Fitting an Antibody to a Helical Face of a DUF6457 Protein

The site on this DUF6457 domain-containing protein from Actinomycetes posed a problem of mixed chemistry. Proline, alanine, leucine and tyrosine lay along a helix, bordered by acidic side chains and arginines. Covering nonpolar surface is generally favorable, whereas stripping water from a neighboring charge is costly unless a polar partner replaces it.

Target sequence: MSENDEILQDWARRLAERLGVPLEQVPVDDILGLAGVAAHQVIRPAAPLTTYLVGFAAGLSVAGGEGGDRPGPAMELYAEAARRLAHRVAAEREAGESTS

Starting antibody Fv: VH: QVQLQESGPGLVKPSETLSLTCTVSGGSISANLYLWGWIRQPPGKGLEWIGSILHIELTFYNPSLKSRVTISVDTSKNQFSLKMNSMTAADTAVYYCARARILDVKRKKSSVDVAVDYWGQGTLVTVSS VL: QSALTQPPSVSGAPGQRVAISCTGSSANVGDGSYFHWYQQLPRTAPKLLIYGNNKRHSGVPDRFSGSQSGTSASLVITGLQPEDEADYFCQSGDILQDSQVFGTGTKVTVL

A model of the two together, with the target as the first chain:
């Protein structure tokens, strides 16, 4: 594990503890991957916005949902939806540039 | 209680497109996180998952059917739909719409572990000249 | 072969115990997968019996129970009743196909 990975893991642990978030319910690697997709396919500032919206949507789904008090599955599904949308936006932009 | 009702033609010609709609009542298709799915059963045979959709338009398809299947959702009508192209006699089956509860999501494969807790009554679709 | 395999039929007298196996492959069904079971009475839609390996769906009698071991699962019916005569299907996620898979189905006959 690199020093940067250790710093990130320690930060996530400390922040999750302070916020009362069960870190085991957070798919950190998937969220980091999503941030990269958003940054490259949409625009770099979309990375933090996208990851925030996915986490927020997952939180909302658990609060009103049945059979689940675990946001992890919702985070995975919303992250996949966000990845697909980001790629679609990039494809639309490229198509518009090709026709202008 | 949630109820699901299939609607669409019972007879489809070979090579044509099947179009079915599932109307959801007793609950909102967008209120909670469920998969809304299509499952078929050829007469006297077993069940085959066709595919499913979340209300946010995220789809999951059986790979063997994916090239000719489109599932869509219309949250304003509380409905979801199936289109299946290039129908053949082998596609003759009872078609069910379904609601599935999400139990787990396998990150590596993007696969979803679900249990179907509501089924439509089914509609027989026959592919014949 | 990547389907969930079930015996084609099992039978028992009223009051007896029957068990239905559901055998997956390690290529399709990983450890920790959830198995679900459905009952299909003649000319009706399936209905959920057991979900999450061993949890009974609402309204399902205690005589139905489920279990899981590795990539396989089992449905047990104790105190078999005439109304239990039906087809039974297991279901789980399919890792290779990134989809859902139903078992081959088992007809339960009450003698």
């Amino acid at each position: 594990m690199s020093e940067n990975d250790e710093i990130l893991q320690d930060w996530a642990r400390r922040l999750a503890e302070r916020l009362g978030v069960p870190l085991e319910q957070v798919p950190v690697d998937d969220i980091l991957g999503l941030a990269g997709v958003a940054a490259h396919q949409v625009i770099r500032p979309a990375a933090p916005l996208t990851t925030y919206l996915v986490g927020f949507a997952a939180g909302l789904s658990v609060a009103g949902g049945e059979g689940g008090d675990r946001p992890g599955p919702a985070m995975e599904l919303y992250a996949e939806a966000a990845r697909r949308l980001a790629h679609r936006v990039a494809a639309e932009r490229e198509a518009g540039e090709s026709t202008s | 209680q949630v109820q699901l009702q299939e609607s669409g033609p019972g007879l489809v010609k070979p090579s044509e497109t099947l179009s079915l709609t599932c109307t959801v009542s007793g609950g909102s298709i967008s209120a909670n996180l469920y998969l809304w799915g299509w499952i078929r059963q050829p007469p006297g045979k077993g069940l085959e998952w066709i595919g499913s959709i979340l209300h946010i338009e995220l789809t999951f398809y059986n790979p063997s059917l994916k090239s000719r299947v489109t599932i869509s959702v219309d949250t304003s009508k509380n409905q979801f739909s199936l289109k299946m192209n290039s129908m053949t006699a082998a596609d003759t089956a009872v078609y069910y719409c379904a609601r599935a509860r999400i139990l787990d999501v396998k990150r590596k494969k993007s696969s979803v572990d679900v249990a179907v807790d509501y089924w439509g009554q089914g509609t027989l679709v026959t592919v014949s000249s | 072969q990547s389907a969930l395999t079930q015996p084609p039929s099992v039978s028992g007298a009223p009051g007896q115990r029957v068990a239905i196996s559901c055998t997956g492959s390690s290529a399709n069904v990983g450890d920790g997968s959830y198995f679900h079971w459905y009952q299909q009475l003649p000319r009706t839609a399936p209905k959920l019996l057991i979900y999450g390996n061993n949890k009974r769906h609402s309204g399902v009698p205690d005589r139905f129970s489920g279990s899981q071991s590795g990539t396989s699962a089992s449905l047990v019916i104790t105190g078999l009743q005439p109304e239990d005569e039906a087809d039974y299907f297991c279901q789980s996620g399919d890792i290779l196909q990134d989809s859902q898979v139903f078992g081959t189905g088992t007809k339960v006959t009450v003698l």

All structures and binding outcomes here were computed rather than measured, and may be mistaken. The prefixes H: and L: mark the antibody's heavy and light chains, and unprefixed residues belong to the target. Numbering is sequential along each chain.

In the starting model, H:Leu33 of CDR-H1 lay against Ala74 and Tyr78, while H:Tyr34 hydrogen-bonded to Glu66. CDR-H2 covered the helix from Leu77 to Arg84, and CDR-H3 reached Pro73, Leu77 and nearby acids. This design was the first running best.

1. The interaction made by the H:V105F variant was predicted to lose strength against the running best. H:Val105, in CDR-H3, had rested against Pro73, Glu76 and Leu77. The variant could not be placed reliably on the target, so crowding by the larger phenyl ring was only a possible explanation.

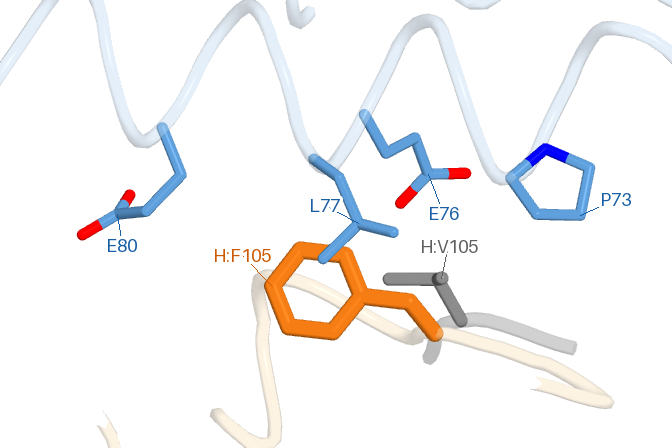
The H:V105F edit, with the old side chain in gray, the new one in orange, and target residues Pro73, Glu76, Leu77 and Glu80 in blue. Here and below, any dashes link polar atoms that lie close in one sampled model; the text goes by what most predictions agree on, which may be fewer bonds.

2. Against the target, the H:L58A + H:F60R variant was expected to perform far worse than the running best. In CDR-H2, H:Leu58 had spanned Leu77, Glu80, Ala81 and Arg84, and H:Phe60 had also covered Leu77. No dependable pose emerged. Shortening one side chain and charging the other plausibly spoiled this nonpolar cover, although their effects could not be separated.

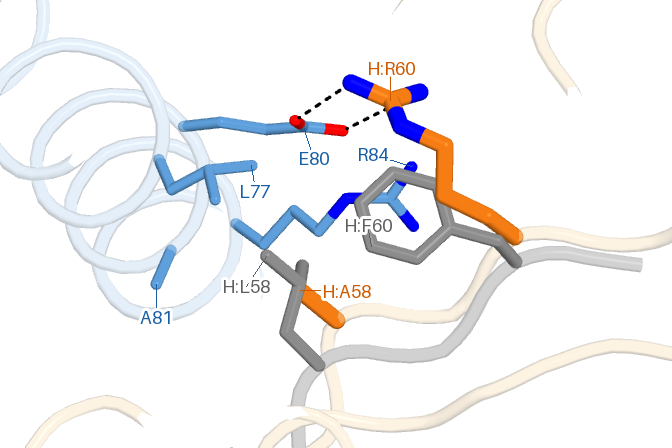
H:L58A + H:F60R beside target Leu77, Glu80, Ala81 and Arg84.

3. Against the running best, H:D104T likely lost on predicted binding, and by a wide margin. H:Asp104 of CDR-H3 had only grazed Pro73, and the threonine variant had no trustworthy placement. So faint a contact did not explain so large a loss.

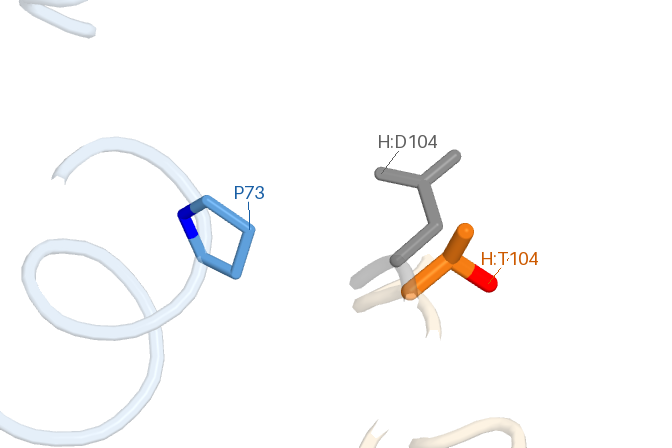
H:D104T near target Pro73.

4. The modelled interaction of the H:N32T + H:L58F + H:D117F variant lost strength against the running best. H:Asn32 of CDR-H1 had brushed Gly64, Gly65 and Glu66, H:Leu58 had sat on the helix around Ala81, and H:Asp117 of CDR-H3 had held no lasting contact. The new pose was uncertain. Phenylalanine may have fitted the leucine's place poorly, but either companion edit could have contributed.

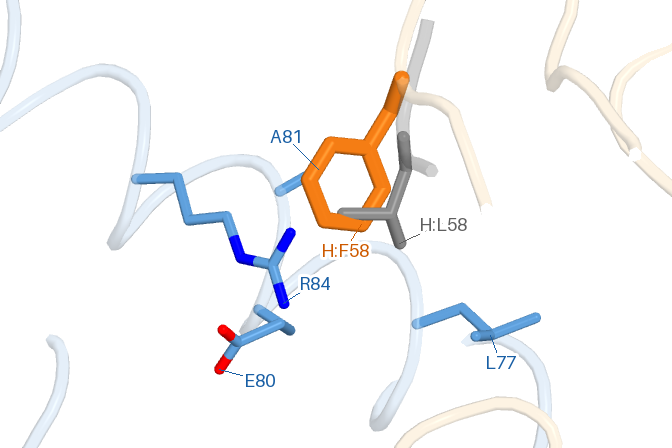
H:L58F with target Leu77, Glu80, Ala81 and Arg84.

5. The H:R107K variant was predicted to perform on par with the running best, and was not kept. H:Arg107 of CDR-H3 had touched Pro27 and formed salt bridges with Asp30 and Glu76. Lysine preserved the charge but none of these contacts. The bridges therefore seemed to contribute little, as is common for ion pairs exposed to water.

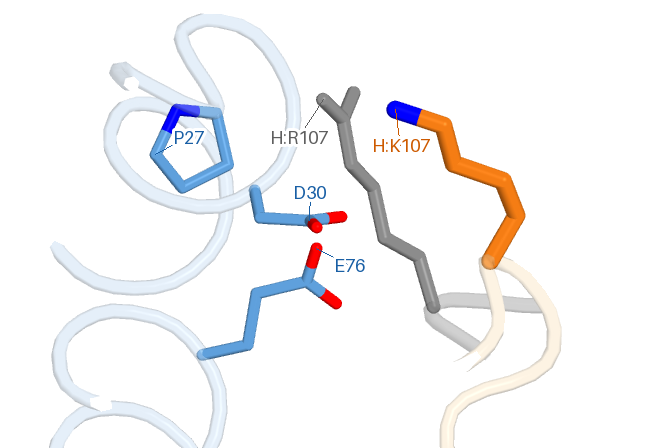
H:R107K with target Pro27, Asp30 and Glu76.

6. Against the running best, L:S99T likely tied on computed binding. Neither serine nor threonine at this CDR-L3 position engaged the target consistently, so the added methyl group apparently had nothing to act on. The edit was set aside.

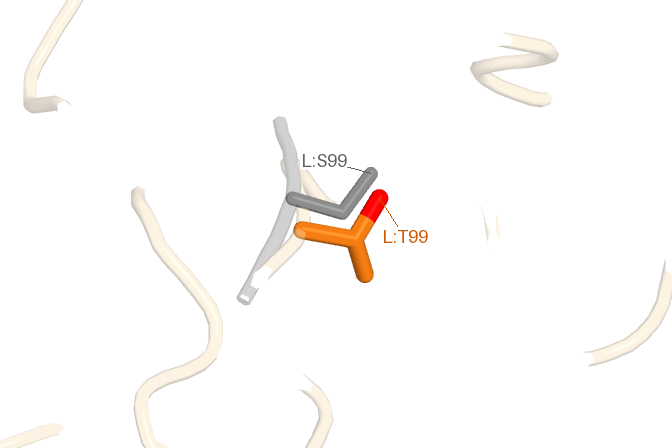
L:S99T, with no target residue close enough to be drawn.

7. The interaction made by the H:R99K + H:S110K variant was expected to keep about the strength of the running best. Neither CDR-H3 position held a persistent target contact before or after. The added positive charge found no steady acidic partner, and the starting design remained in place.

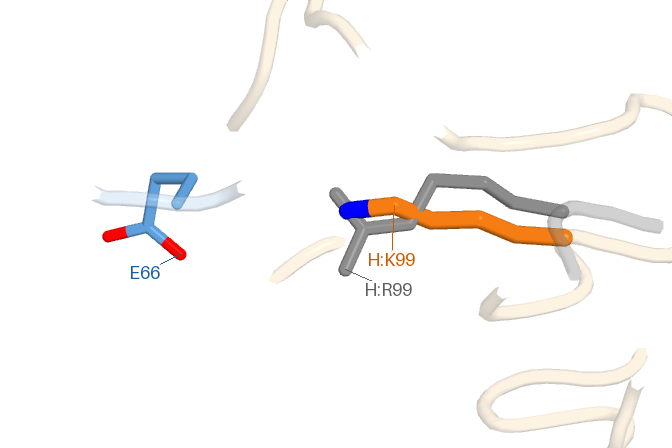
H:R99K and target Glu66.

8. Against the target, the H:L103G variant performed better than the running best in the prediction. H:Leu103 of CDR-H3 had scarcely reached Arg70, and glycine scarcely reached Pro73, but the pose shifted. H:Ile102 and H:Val112 settled against Pro73 and H:Phe60 met Glu80, while H:Val105 left Leu77. The benefit seemed indirect: in this version of the loop, a small, flexible residue may have let its neighbors fit more closely. The variant became the running best.

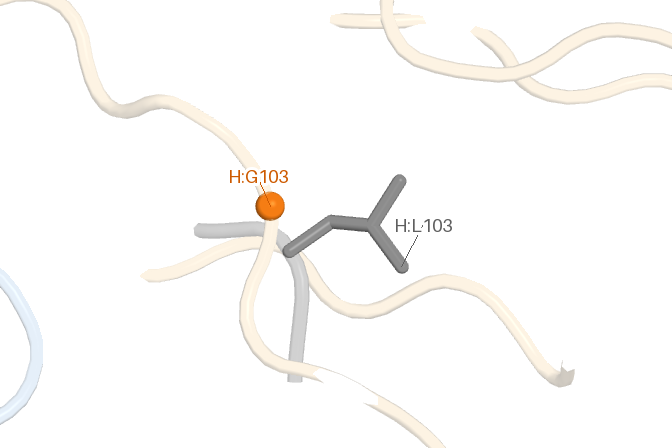
H:L103G, with no target residue within drawing distance.

9. Against the new running best, H:L33V + H:L54P + H:F60R likely lost heavily on modelled binding. H:Leu33, H:Leu54 and H:Phe60 had converged on Leu77 from CDR-H1 and CDR-H2, and no reliable pose survived their replacement. Valine has less reach, proline restricts the backbone, and arginine is costly to bury. Any of these could have disrupted the cluster.

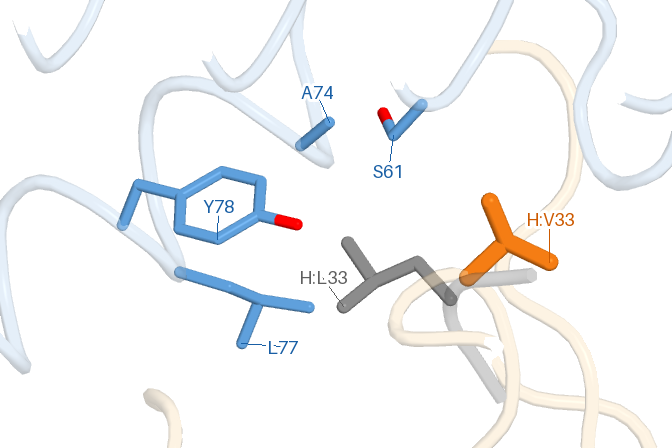
H:L33V, with the variant laid onto the earlier design's pose, beside target Ser61, Ala74, Leu77 and Tyr78.

10. The predicted interaction of the H:I56T + H:R101L variant was much weaker than that of the running best. H:Ile56 of CDR-H2 had leaned on Tyr78, which the smaller, more polar threonine hardly touched. Position H:101 in CDR-H3 made no stable contact in either form, and H:Tyr34 regained a hydrogen bond to Glu66. Lost packing on the tyrosine ring was the visible explanation, though removing the arginine might also have disturbed CDR-H3.

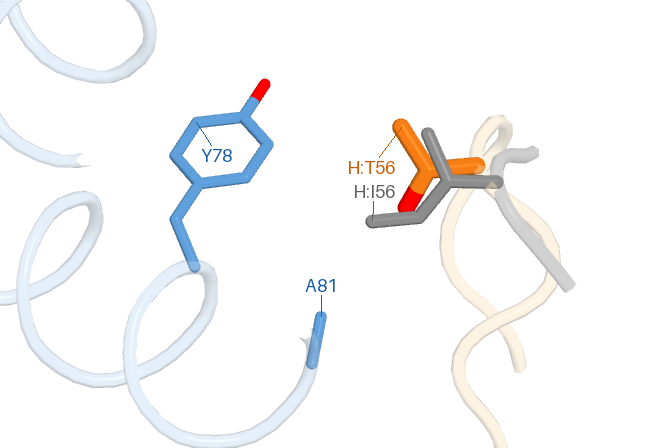
H:I56T next to target Tyr78 and Ala81.

11. Against the target, the H:L33K variant was computed to perform worse than the running best. Leucine had nestled among Ala74, Leu77 and Tyr78, whereas lysine formed a salt bridge with Asp69. The pose moved, bringing H:Asn32 onto Ser61 but separating H:Leu54 from Leu77 and H:Phe60 from Glu80. The new ion pair apparently did not repay the lost packing.

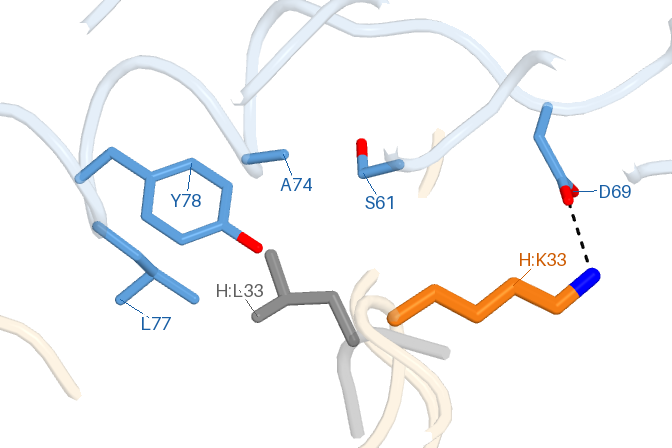
H:L33K among target Ser61, Asp69, Ala74, Leu77 and Tyr78.

12. Against the running best, H:Y34H + H:G103L + H:V116F likely lost on predicted binding. Of the old residues, only H:Gly103 had lightly touched the target, at Pro73, and none of the new ones held a steady contact. In the shifted pose, H:Val105 gained Glu76 and Leu77, but H:Ile102 left Pro73 and Leu77, and H:Phe60 left Glu80. This partly reversed the rearrangement in variant 8, although the restored leucine could not be blamed alone.

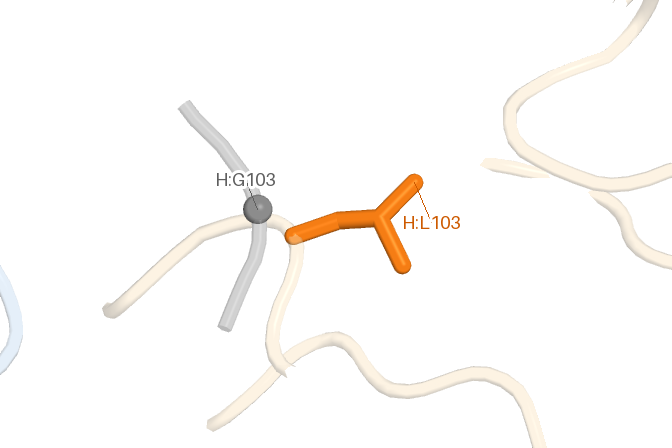
H:G103L, with no target residue near enough to appear.

13. The interaction made by the H:N32G + H:L33I variant was predicted to gain strength over the running best. Glycine, like the asparagine before it, only skimmed Ser61, Gly64 and Gly65. Isoleucine kept the leucine's contacts with Ala74, Leu77 and Tyr78 and added Ser61. Glu66 acquired a hydrogen bond from H:Tyr34 and a salt bridge from H:Arg99, although H:Ile102 lost Leu77. A more pliable backbone beside a differently branched hydrophobic residue may have seated CDR-H1 better. Both edits were carried forward, their separate shares unknown.

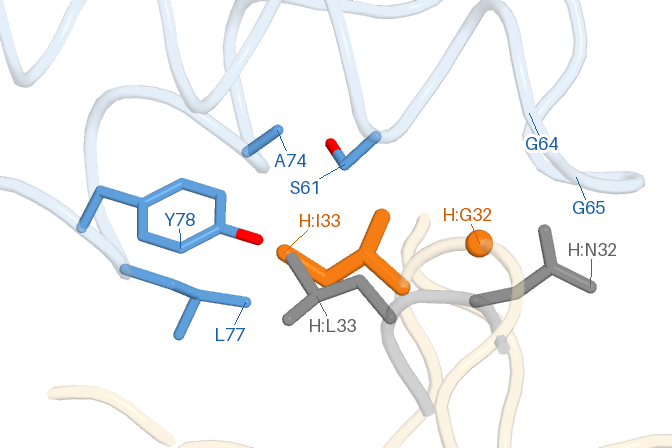
H:N32G + H:L33I with target Ser61, Gly64, Gly65, Ala74, Leu77 and Tyr78.

14. The H:D104Y variant was expected to perform worse against the target than the running best. By this stage H:Asp104 formed a salt bridge with Arg70. Tyrosine instead hydrogen-bonded to the backbone of Glu24 and Gln25 and lay against Gln25, Gly72 and Pro73. H:Leu58 and H:Ile102 gained Leu77, but H:Val105 lost Gly72 and Pro73, and H:Phe60 lost Glu80. Since threonine had also fared poorly, before that bridge appeared, aspartate may have supported the loop's shape as well as pairing with a charge.

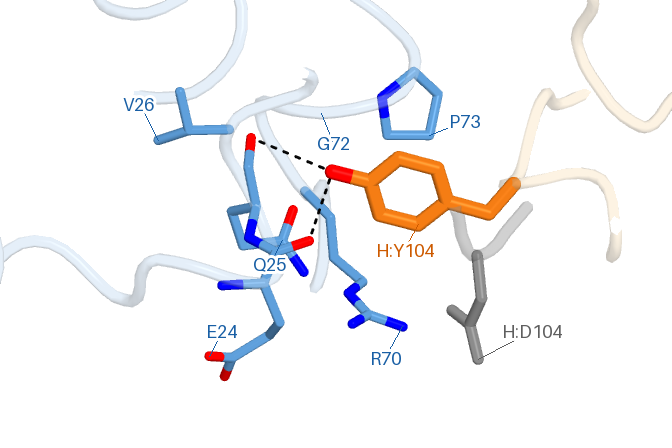
H:D104Y with target Glu24, Gln25, Arg70, Gly72 and Pro73.

15. Against the running best, H:A31N + H:L58W likely lost a great deal of computed binding. H:Ala31 of CDR-H1 had made no regular contact, whereas H:Leu58 had fitted against Glu80, Ala81 and Arg84. The variant gave no credible pose. Tryptophan was plausibly too bulky for a place between two long target side chains, but that edit was not tested alone.

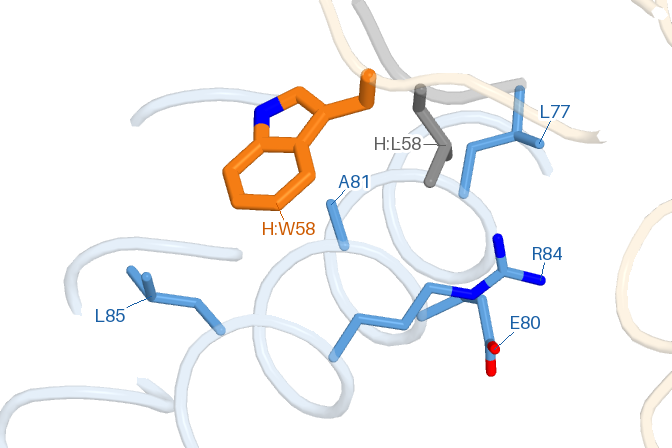
H:L58W beside target Leu77, Glu80, Ala81, Arg84 and Leu85.

16. The modelled interaction of the H:I102P + H:G103L + H:K109E variant gained strength over the running best. Within CDR-H3, isoleucine had contacted Pro73 and Ala74, and proline now covered Pro73 and Leu77. Leucine, like glycine, merely brushed Pro73. H:Lys109 had lacked a steady partner, while glutamate lay against Asp29 and Asp30, a meeting of like charges that did not readily explain a gain. H:Ser110 gained a backbone hydrogen bond to Asp30 and lost a hydrogen bond to Glu76, and H:Tyr34 lost one to Glu66. Proline may have set the loop in a shape that no longer needed glycine, but no edit was isolated. All three entered the running best.

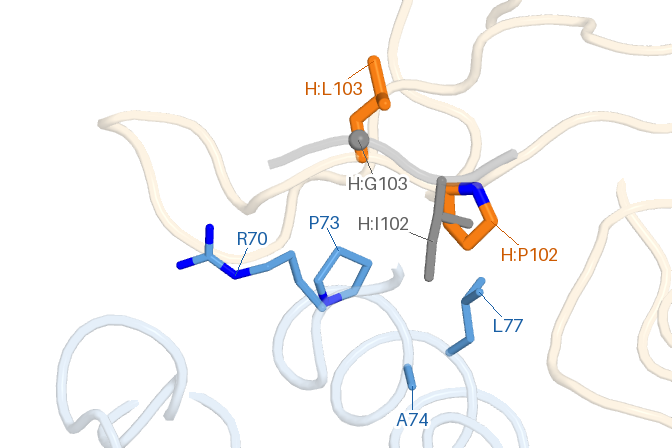
H:I102P + H:G103L with target Arg70, Pro73, Ala74 and Leu77.

17. Against the target, the H:E109P variant was predicted to perform far worse than the running best. Proline gave up the glutamate's contacts with Asp29 and Asp30 and only grazed Glu76. The backbone hydrogen bond from H:Ser110 to Asp30 disappeared, as did the bond from H:Tyr34 to the Glu66 backbone and the contact of H:Ile33 with Leu77. Proline probably distorted this part of CDR-H3, outweighing any relief of charge repulsion.

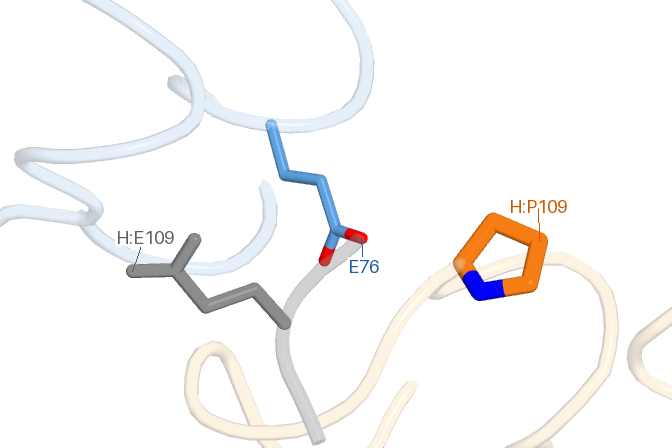
H:E109P, with the old binder laid onto the new pose, near target Glu76.

18. Against the running best, H:I56W + H:L58K + H:P102W likely lost by a large margin on predicted binding. H:Ile56 had covered Tyr78, H:Leu58 the surface around Ala81, and H:Pro102 both Pro73 and Leu77. The variant could not be positioned with confidence. Bulky tryptophans and a new charge probably overwhelmed a close fit, although the individual costs were unresolved.

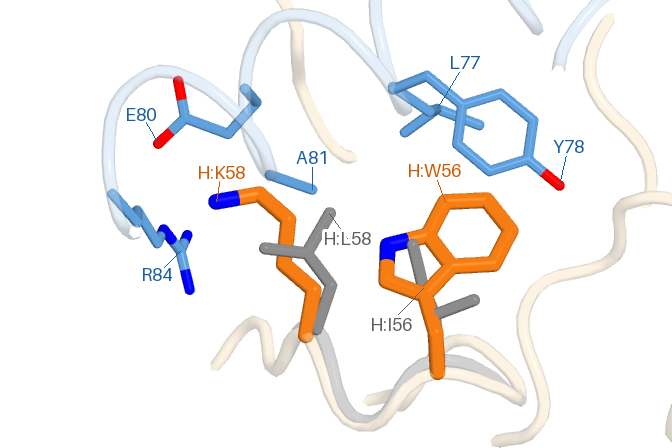
H:I56W + H:L58K, with the variant laid onto the earlier design's pose, beside target Leu77, Tyr78, Glu80, Ala81 and Arg84.

The best design overall was variant 16, which had a confidently modelled interface and was predicted to bind far better than the start. It differed from the start by H:N32G + H:L33I + H:I102P + H:K109E, position H:103 having returned to leucine.

Final design: VH: QVQLQESGPGLVKPSETLSLTCTVSGGSISAGIYLWGWIRQPPGKGLEWIGSILHIELTFYNPSLKSRVTISVDTSKNQFSLKMNSMTAADTAVYYCARARPLDVKRKESSVDVAVDYWGQGTLVTVSS VL: QSALTQPPSVSGAPGQRVAISCTGSSANVGDGSYFHWYQQLPRTAPKLLIYGNNKRHSGVPDRFSGSQSGTSASLVITGLQPEDEADYFCQSGDILQDSQVFGTGTKVTVL

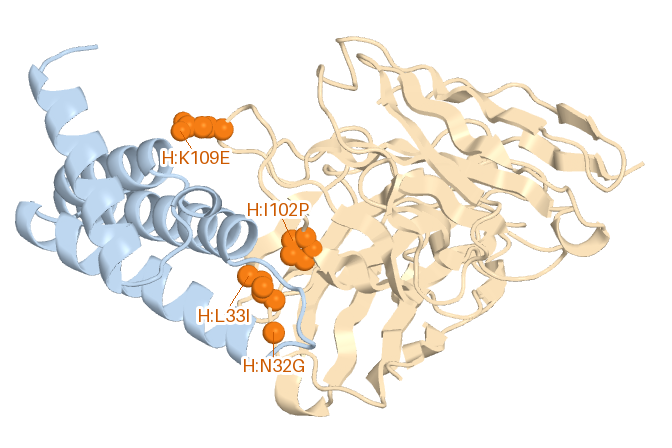
The whole final complex, with the target in pale blue, the binder in pale orange, and side chains that differ from the start as orange spheres.

The predictions favored a closely fitted nonpolar cover over the helix from Pro73 to Arg84, supplied almost entirely by the heavy chain. H:Ile33, H:Leu54, H:Phe60 and H:Pro102 surrounded Leu77, H:Ile33 and H:Ile56 met Tyr78, H:Leu58 lay over Ala81, and H:Pro102 and H:Val112 covered Pro73. Medium-sized aliphatic side chains appeared to suit H:33, H:54, H:56 and H:58, with an aromatic ring at H:60, although the CDR-H2 evidence came wholly from combined edits. At the rim, the favored design placed polar partners: H:Tyr34 and H:Arg99 at Glu66, H:Asp104 at Arg70, H:Ser110 at Asp30 and Glu76, and the H:Thr59 backbone at Arg84.

The predictions disfavored variants that shrank, greatly enlarged or charged the nonpolar core, as well as replacement of H:Asp104, phenylalanine at H:105 and proline at H:109. A salt bridge alone was a poor guide to the outcome. What they favored was keeping the hydrophobic core intact while adjusting CDR-H1 and CDR-H3 to settle around it.